# Reading a nanobody's interface with a hemerythrin domain-containing protein

The starting design is a nanobody that sits against a largely helical surface of its target, a hemerythrin domain-containing protein.

Starting design: EVQLVESGGGVVQPGGSLRLSCAASGFTILFFFMSWVRQAPGKGPEWVSSISGGLGIILYADSVKGRFTISRDNSKNTLYLQMNSLRPEDTALYYCAKEATPRRGNYDYSSQGTLVTVSS

Target: MCFYCGCREIPLLRDYIAEHERVTDLGADLTKALRQDDLPTATHLLADIAAKLEDHWRGEEGGLFTAMREEDGYAEYIDKLIEEHRELRDLMATADLATNRDRELIIAAMDELTDHIAKEEDGLFPASLTALTGDQWERAMSAWQRAHGHDARSGQEHVRHGEFG

Structure prediction before any mutation:
């Protein structure tokens, strides 16, 4: 039962969607900066997007993806999403925005990020509502919280010990 | 141990087609940014096309868009370049390359190249 432990702690999907919307907005700004040849802005935006996606992906992979991978018929689907994370991470970390080729690469990567998000929001998230138990939901929410609650003030000992993975 | 072995070059008339292959060993091409590069006689290297890992982002040089198609077969660990509507200016040594990881604007492995000659 996906709402077993309380709706506010289980609406994990709302938190993922908010994170998706933030990075999508930043991706549009990055594409605009690249097309305007504003490389300082593009460099800053790319780093910001990469950092936000890393926290987002840590929450997904340590939580919801781990739980869904256990369900019959979802392991290959989850593995493909994880591989897309790895590739996007590598592309963003290694792009040389001084070259036109890598500017085009990053613009294409932001479009692929949108398609990737659609797979999650239109496919995976609905499937998780019917597939996961309340215990799986609580573990996934806890993993998301640990991945995102680690600013300087939230470095509590129990948060580190309860981290998935 | 990392090797890239290309094949498929030859002589073809203008308007003809060729398919280049690049078989990789020692790494899995699915996970890396792979490129085709060409070098015409007396010229420097010219990037032709790339395909990125699992996302399959595909990029082409303007000079080949609409005529060339990059692809791969992961079960054979092989990269391909289908070249259609060939022109005399496509004459070059064609080689495949794996970009460095992390990428530094260079190739860490390249094949030796296969000659494509487009002439009547």
């Amino acid at each position: 039962m996906c709402f077993y432990c309380g709706c506010r702690e289980i609406p994990l999907l709302r938190d993922y969607i908010a994170e998706h919307e933030r990075v999508t907005d930043l991706g549009a700004d990055l594409t605009k900066a690249l097309r305007q040849d504003d490389l300082p802005t593009a460099t800053h935006l790319l780093a910001d997007i990469a950092a936000k996606l890393e926290d987002h992906w840590r929450g997904e992979e340590g939580g919801l993806f781990t739980a869904m991978r256990e369900e019959d018929g979802y392991a290959e689907y989850i593995d493909k999403l994880i591989e897309e994370h790895r590739e996007l991470r590598d592309l963003m970390a290694t792009a040389d925005l001084a070259t036109n080729r890598d500017r085009e690469l990053i613009i294409a990567a932001m479009d692929e990020l949108t398609d990737h998000i659609a797979k999650e929001e239109d496919g995976l998230f609905p499937a998780s509502l019917t597939a996961l138990t309340g215990d799986q939901w609580e573990r996934a929410m806890s993993a998301w919280q640990r991945a995102h609650g680690h600013d300087a003030r939230s470095g509590q000992e129990h948060v580190r010990h309860g981290e998935f993975g | 141990e990392v090797q890239l072995v290309e094949s498929g070059g030859g002589v073809v008339q203008p308007g003809g087609s060729l398919r280049l292959s690049c078989a990789a060993s020692g790494f899995t091409i699915l996970f890396f940014f792979m490129s085709w590069v060409r070098q015409a006689p007396g010229k420097g290297p010219e990037w032709v096309s790339s395909i990125s890992g699992g996302l399959g982002i595909i990029l082409y040089a303007d000079s080949v868009k609409g005529r060339f198609t990059i692809s791969r077969d992961n079960s054979k660990n092989t990269l391909y370049l289908q070249m259609n509507s060939l022109r005399p200016e496509d004459t070059a040594l064609y080689y495949c390359a794996k970009e460095a990881t992390p990428r530094r604007g260079n190739y860490d492995y390249s094949s030796q190249g296969t000659l494509v000659t487009v002439s009547s």

Structures and outcomes here are all computed, with each effect judged from a predicted interface rather than measured. Numbering is sequential along each chain, not by an antibody scheme.

The binder's F33, I57 and L59 surround target L105, while its S52 and the backbone of G53, G54 and L55 hydrogen-bond to target E87. Binder W47 rests on target R101, and binder E99 and R103 form salt bridges with target R101 and D102, respectively.

## The flanks of the site

The first candidate, R103F, is predicted to bind less strongly than the starting design, which remains the running best. The binder's arginine lies against target T94 and pairs with D102, despite the nearby positive charge of R101. Phenylalanine cannot form that salt bridge, a plausible cost, though the variant has no reliable pose to inspect.

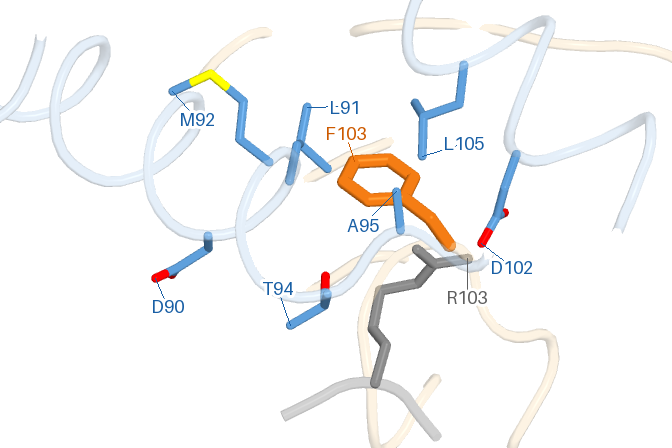
R103F is overlaid on the earlier pose, with the old side chain gray, the new one orange, and target residues including T94 and D102 blue. The close-ups each come from a single predicted structure, whose polar contacts are dashed; the discussion ignores those that don't recur across predictions.

F31D should come out far ahead in predicted binding, and it becomes the running best. Phenylalanine rests against target E83, whereas aspartate puts a negative charge near that same acid. This would ordinarily be unfavorable, so the contacts do not explain the gain.

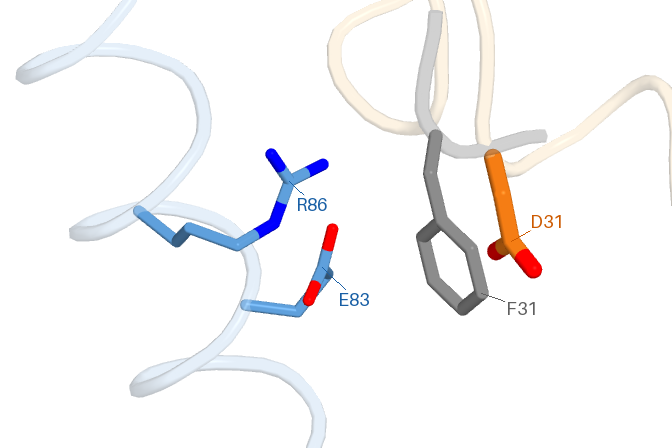
F31D is shown beside target E83 and R86.

With G54I added, the modelled bond with the target is stronger, and the running best now carries both F31D and G54I. Glycine offers only a backbone hydrogen bond to target E87. Isoleucine keeps it and lies against K80, E83, E84 and E87, while binder R103 picks up packing against target T94. Charged side chains have nonpolar stems, and covering these probably helps.

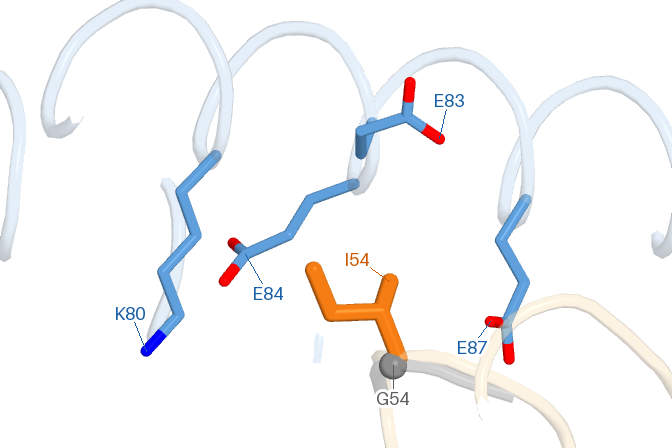
G54I is shown among target K80, E83, E84 and E87.

## Along the target's helices

For L59Y, the model expects binding to fall sharply. Leucine fits against target E104 and L105, but the tyrosine variant cannot be placed with confidence. Its larger, rigid ring may not fit the space.

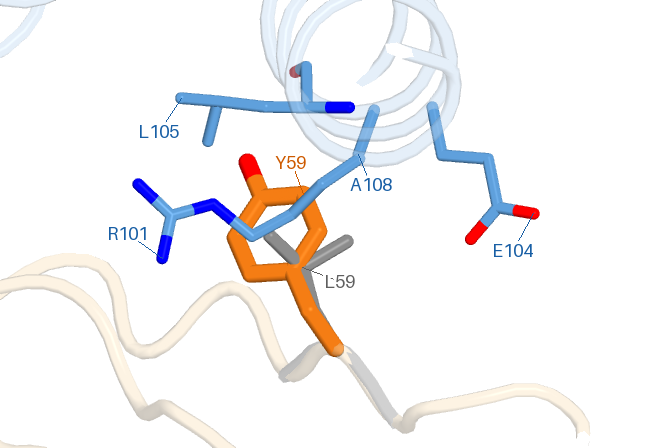
L59Y is overlaid on the earlier pose near target R101, E104, L105 and A108.

Predicted binding after R103E is worse than that of the running best. Arginine hydrogen-bonds to and rests on target T94 and pairs with D102; glutamate finds no lasting partner. Binder P102 now meets target T94, but apparently cannot make up for the arginine.

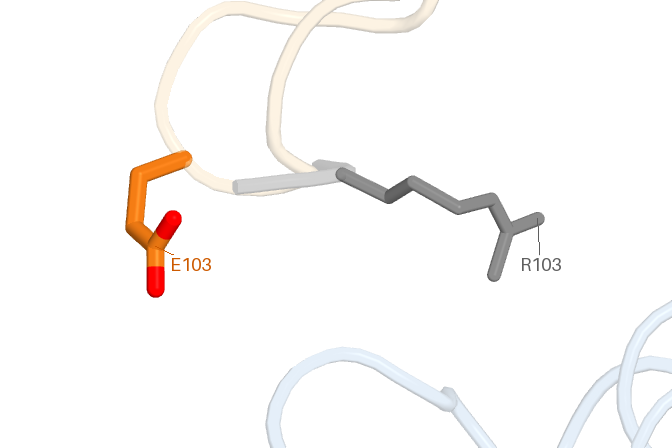
R103E is shown with the old binder overlaid on the new pose and no target residue close enough to draw.

The thing to know about I54N is that it weakens the predicted interaction. Asparagine keeps the backbone bond to target E87 and adds a hydrogen bond to E83, but its packing shrinks to E83 alone. Binder L55 also loses touch with target E112. Broad coverage seems worth more here than an added polar bond.

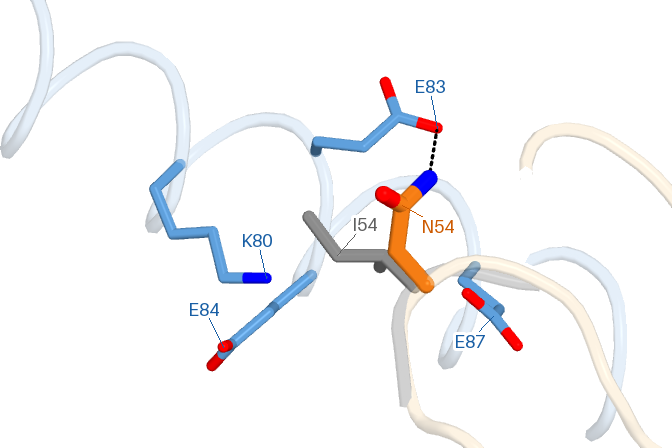
I54N is shown with target K80, E83, E84 and E87.

## Around target L91 and R101

The F33A variant is predicted to bind far less strongly than the running best. Phenylalanine covers target L91 and L105, with which alanine makes no stable contact. Binder R104 moves onto those leucines, while binder E99 loses its bridge to target R101 and binder R103 its packing on target T94. The ring probably both buries a hydrophobic patch and keeps neighboring contacts aligned.

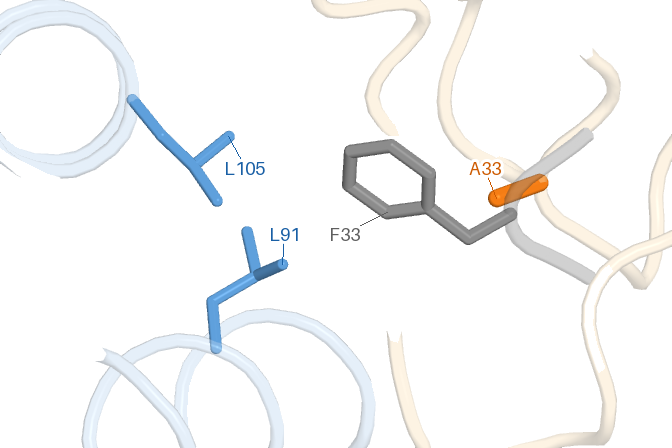
F33A is shown facing target L91 and L105.

If tested, E99Q is expected to fall far behind the running best. Glutamine has nearly the shape of glutamate but lacks the charge that pairs with target R101. No dependable pose emerges, yet so large an effect from so modest a mutation points to the salt bridge.

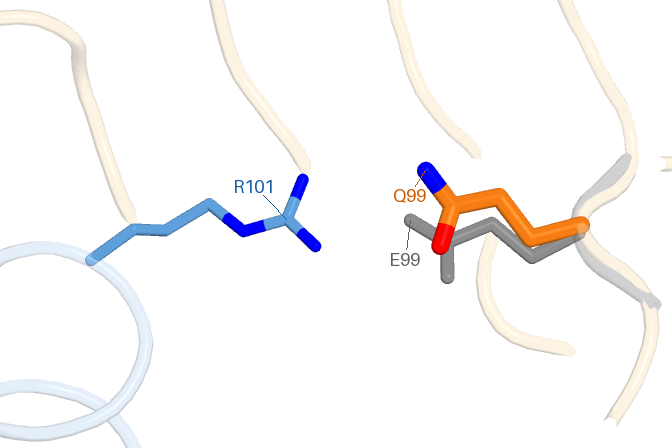
E99Q is overlaid on the earlier pose beside target R101.

In the E99Y variant, the computed bond with the target is much weaker than in the running best. Its placement is again uncertain. An aromatic ring can stack against arginine, but that appears to be no substitute for a negative charge opposite target R101.

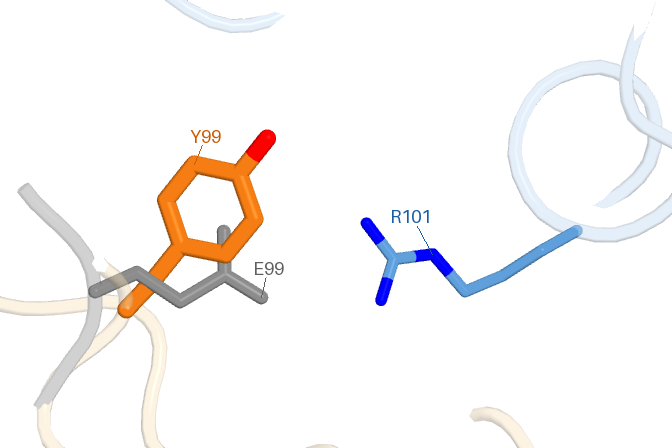
E99Y is overlaid on the earlier pose next to target R101.

## The polar contacts

For S50Q, the model expects binding to hold about level, and the mutation is not carried forward. Serine only grazes target R101, while glutamine reaches it with a hydrogen bond. Binder F33 also gains contact with target E87, and binder L59 with target R101. The cost of taking polar groups out of water may cancel these additions.

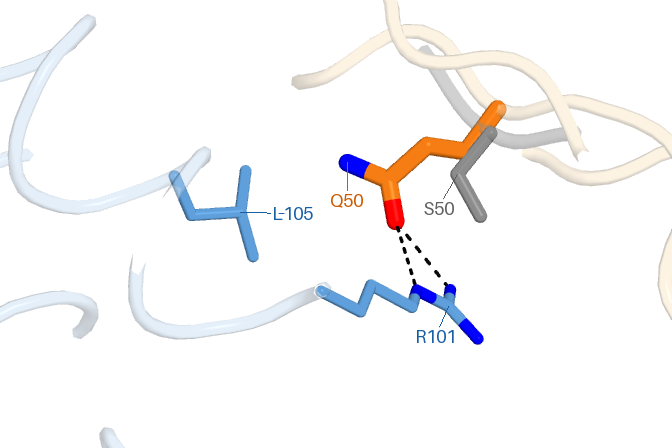
S50Q is shown with target R101 and L105.

Modelled binding after S52I is worse than that of the running best. Serine's hydroxyl bonds to target E87, whereas isoleucine merely brushes E87, L91 and L105. Binder G53 also loses its backbone bond to target E87, and binder I54 its contact with target K80, although binder R103 gains a bond to the backbone of target T94. A small polar residue likely helps seat the loop around the glutamate.

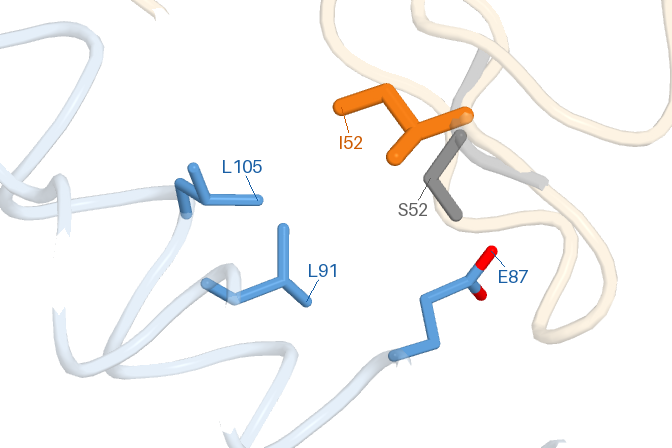
S52I is shown near target E87, L91 and L105.

T101G weakens the predicted interaction with the target. Neither threonine nor glycine makes a lasting contact there, but binder R103 loses its salt bridge to target D102 as binder P102 settles on target T94. Threonine may hold this loop in a shape that flexible glycine does not maintain.

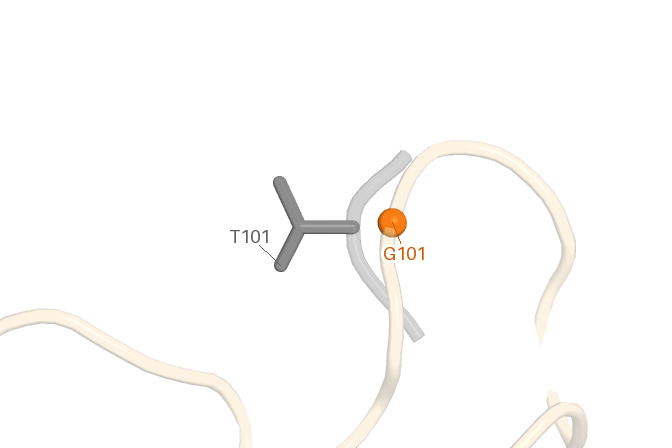
T101G is shown with no target residue close enough to draw.

## Around target L105

The I57L variant is expected to bind less strongly than the running best. Both isomers touch target L105, A108, A109 and E112, so the local contacts do not explain the difference. Binder R103 does lose its bridge to target D102, suggesting that altered branching could shift how the binder sits.

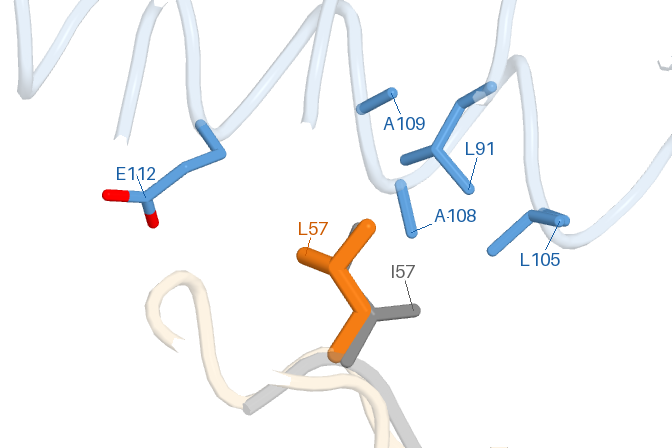
I57L is shown among target L91, L105, A108, A109 and E112.

S50Y should trail the running best in predicted binding. Where serine scarcely reaches target R101, tyrosine presses against both R101 and L105, and binder F33 gains contact with target E87. Since glutamine is tolerated here, the trouble may be a rigid ring crowding its neighbors.

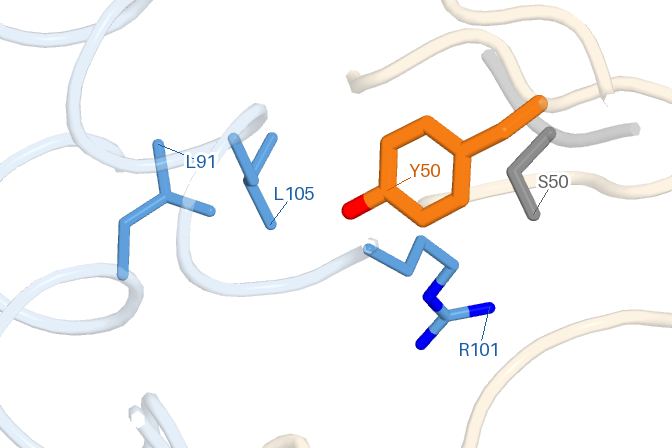
S50Y is shown beside target L91, R101 and L105.

In the F33Y variant, the modelled bond with the target is weaker than in the running best. The ring keeps target L91 but loses L105. Binder S50 gains a hydrogen bond to target R101, while binder R103 gives up its packing on target T94 and its bridge to D102. The added hydroxyl probably suits this nonpolar patch poorly.

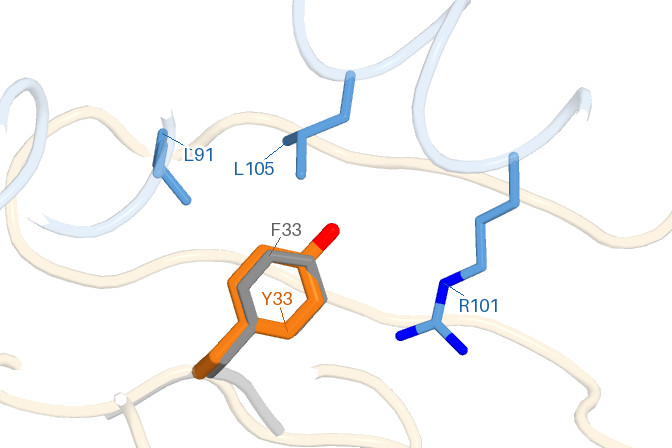
F33Y is shown with target L91, R101 and L105.

## The binder's aliphatic side chains

For I54M, the model expects binding to fall. Methionine retains contact with target K80, E83 and E84 and the backbone bond to E87, but no longer nestles against E87. Binder R103 also loses its packing on target T94. Compact, branched isoleucine seems to fit better than a flexible chain.

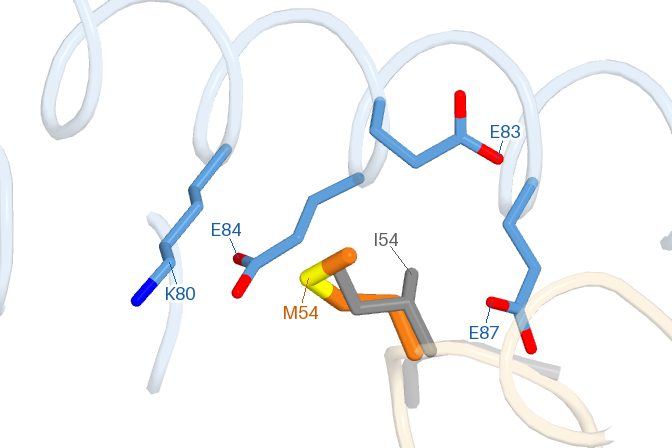
I54M is shown against target K80, E83, E84 and E87.

Computed binding after I57E is far worse than that of the running best. Isoleucine covers target L105, A108, A109 and E112, and the variant yields no trustworthy pose. Glutamate would presumably bring a charge onto a mostly nonpolar surface, next to another acid.

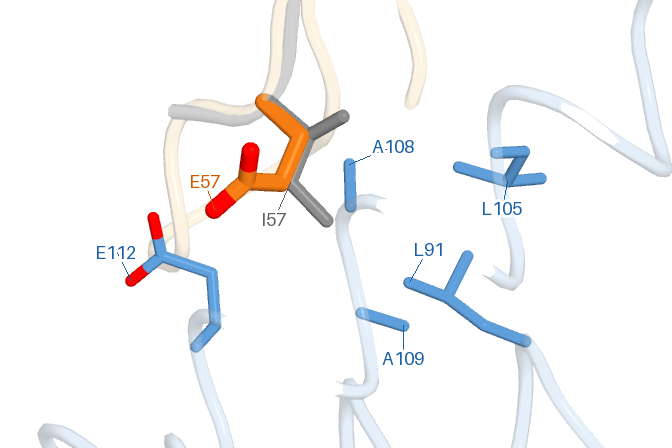
I57E is overlaid on the earlier pose near target L105, A108, A109 and E112.

L59N greatly weakens the predicted interaction. Leucine lies against target E104 and L105, while the asparagine variant has no convincing placement. Taken with L59Y, this suggests that the position needs both moderate size and nonpolar character.

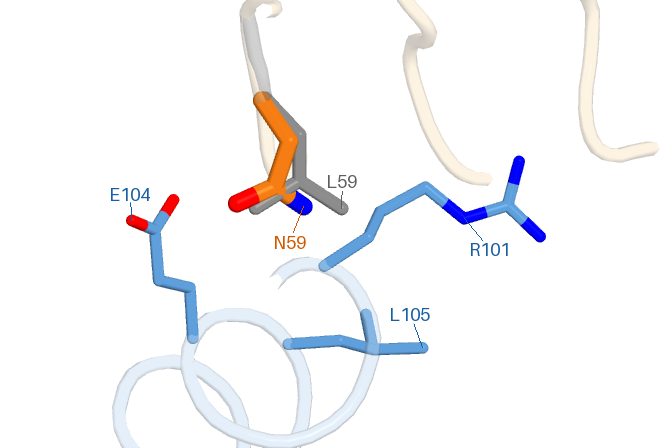
L59N is overlaid on the earlier pose beside target R101, E104 and L105.

## The whole interface

The best design overall carries F31D and G54I, and its predicted binding is far better than that of the start, with a confidently modelled interface.

Final design: EVQLVESGGGVVQPGGSLRLSCAASGFTILDFFMSWVRQAPGKGPEWVSSISGILGIILYADSVKGRFTISRDNSKNTLYLQMNSLRPEDTALYYCAKEATPRRGNYDYSSQGTLVTVSS

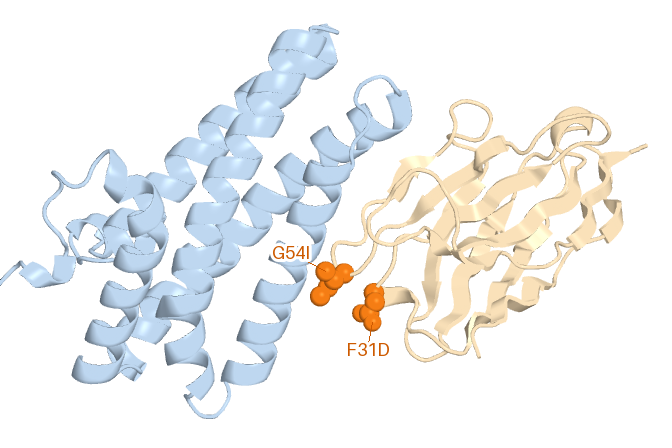
The final complex is shown with the target pale blue, the binder pale orange, and the side chains from F31D and G54I as orange spheres.

The predictions favor closely fitted nonpolar side chains around target L105: phenylalanine at binder position 33, isoleucine at 57 and leucine at 59. At target E87, they favor a small hydrogen-bonding serine at binder position 52, backbone bonds from the adjoining loop, and branched isoleucine at 54. Aspartate is preferred to phenylalanine at binder position 31, for reasons the contacts leave open.

They also favor complementary charges, with binder E99 facing target R101 and binder R103 facing target D102, perhaps supported by binder T101. In the binder, they argue against removing those charges, putting polar groups on the hydrophobic patch, loosening position 101 with glycine, or placing bulky tyrosine at 50 or 59.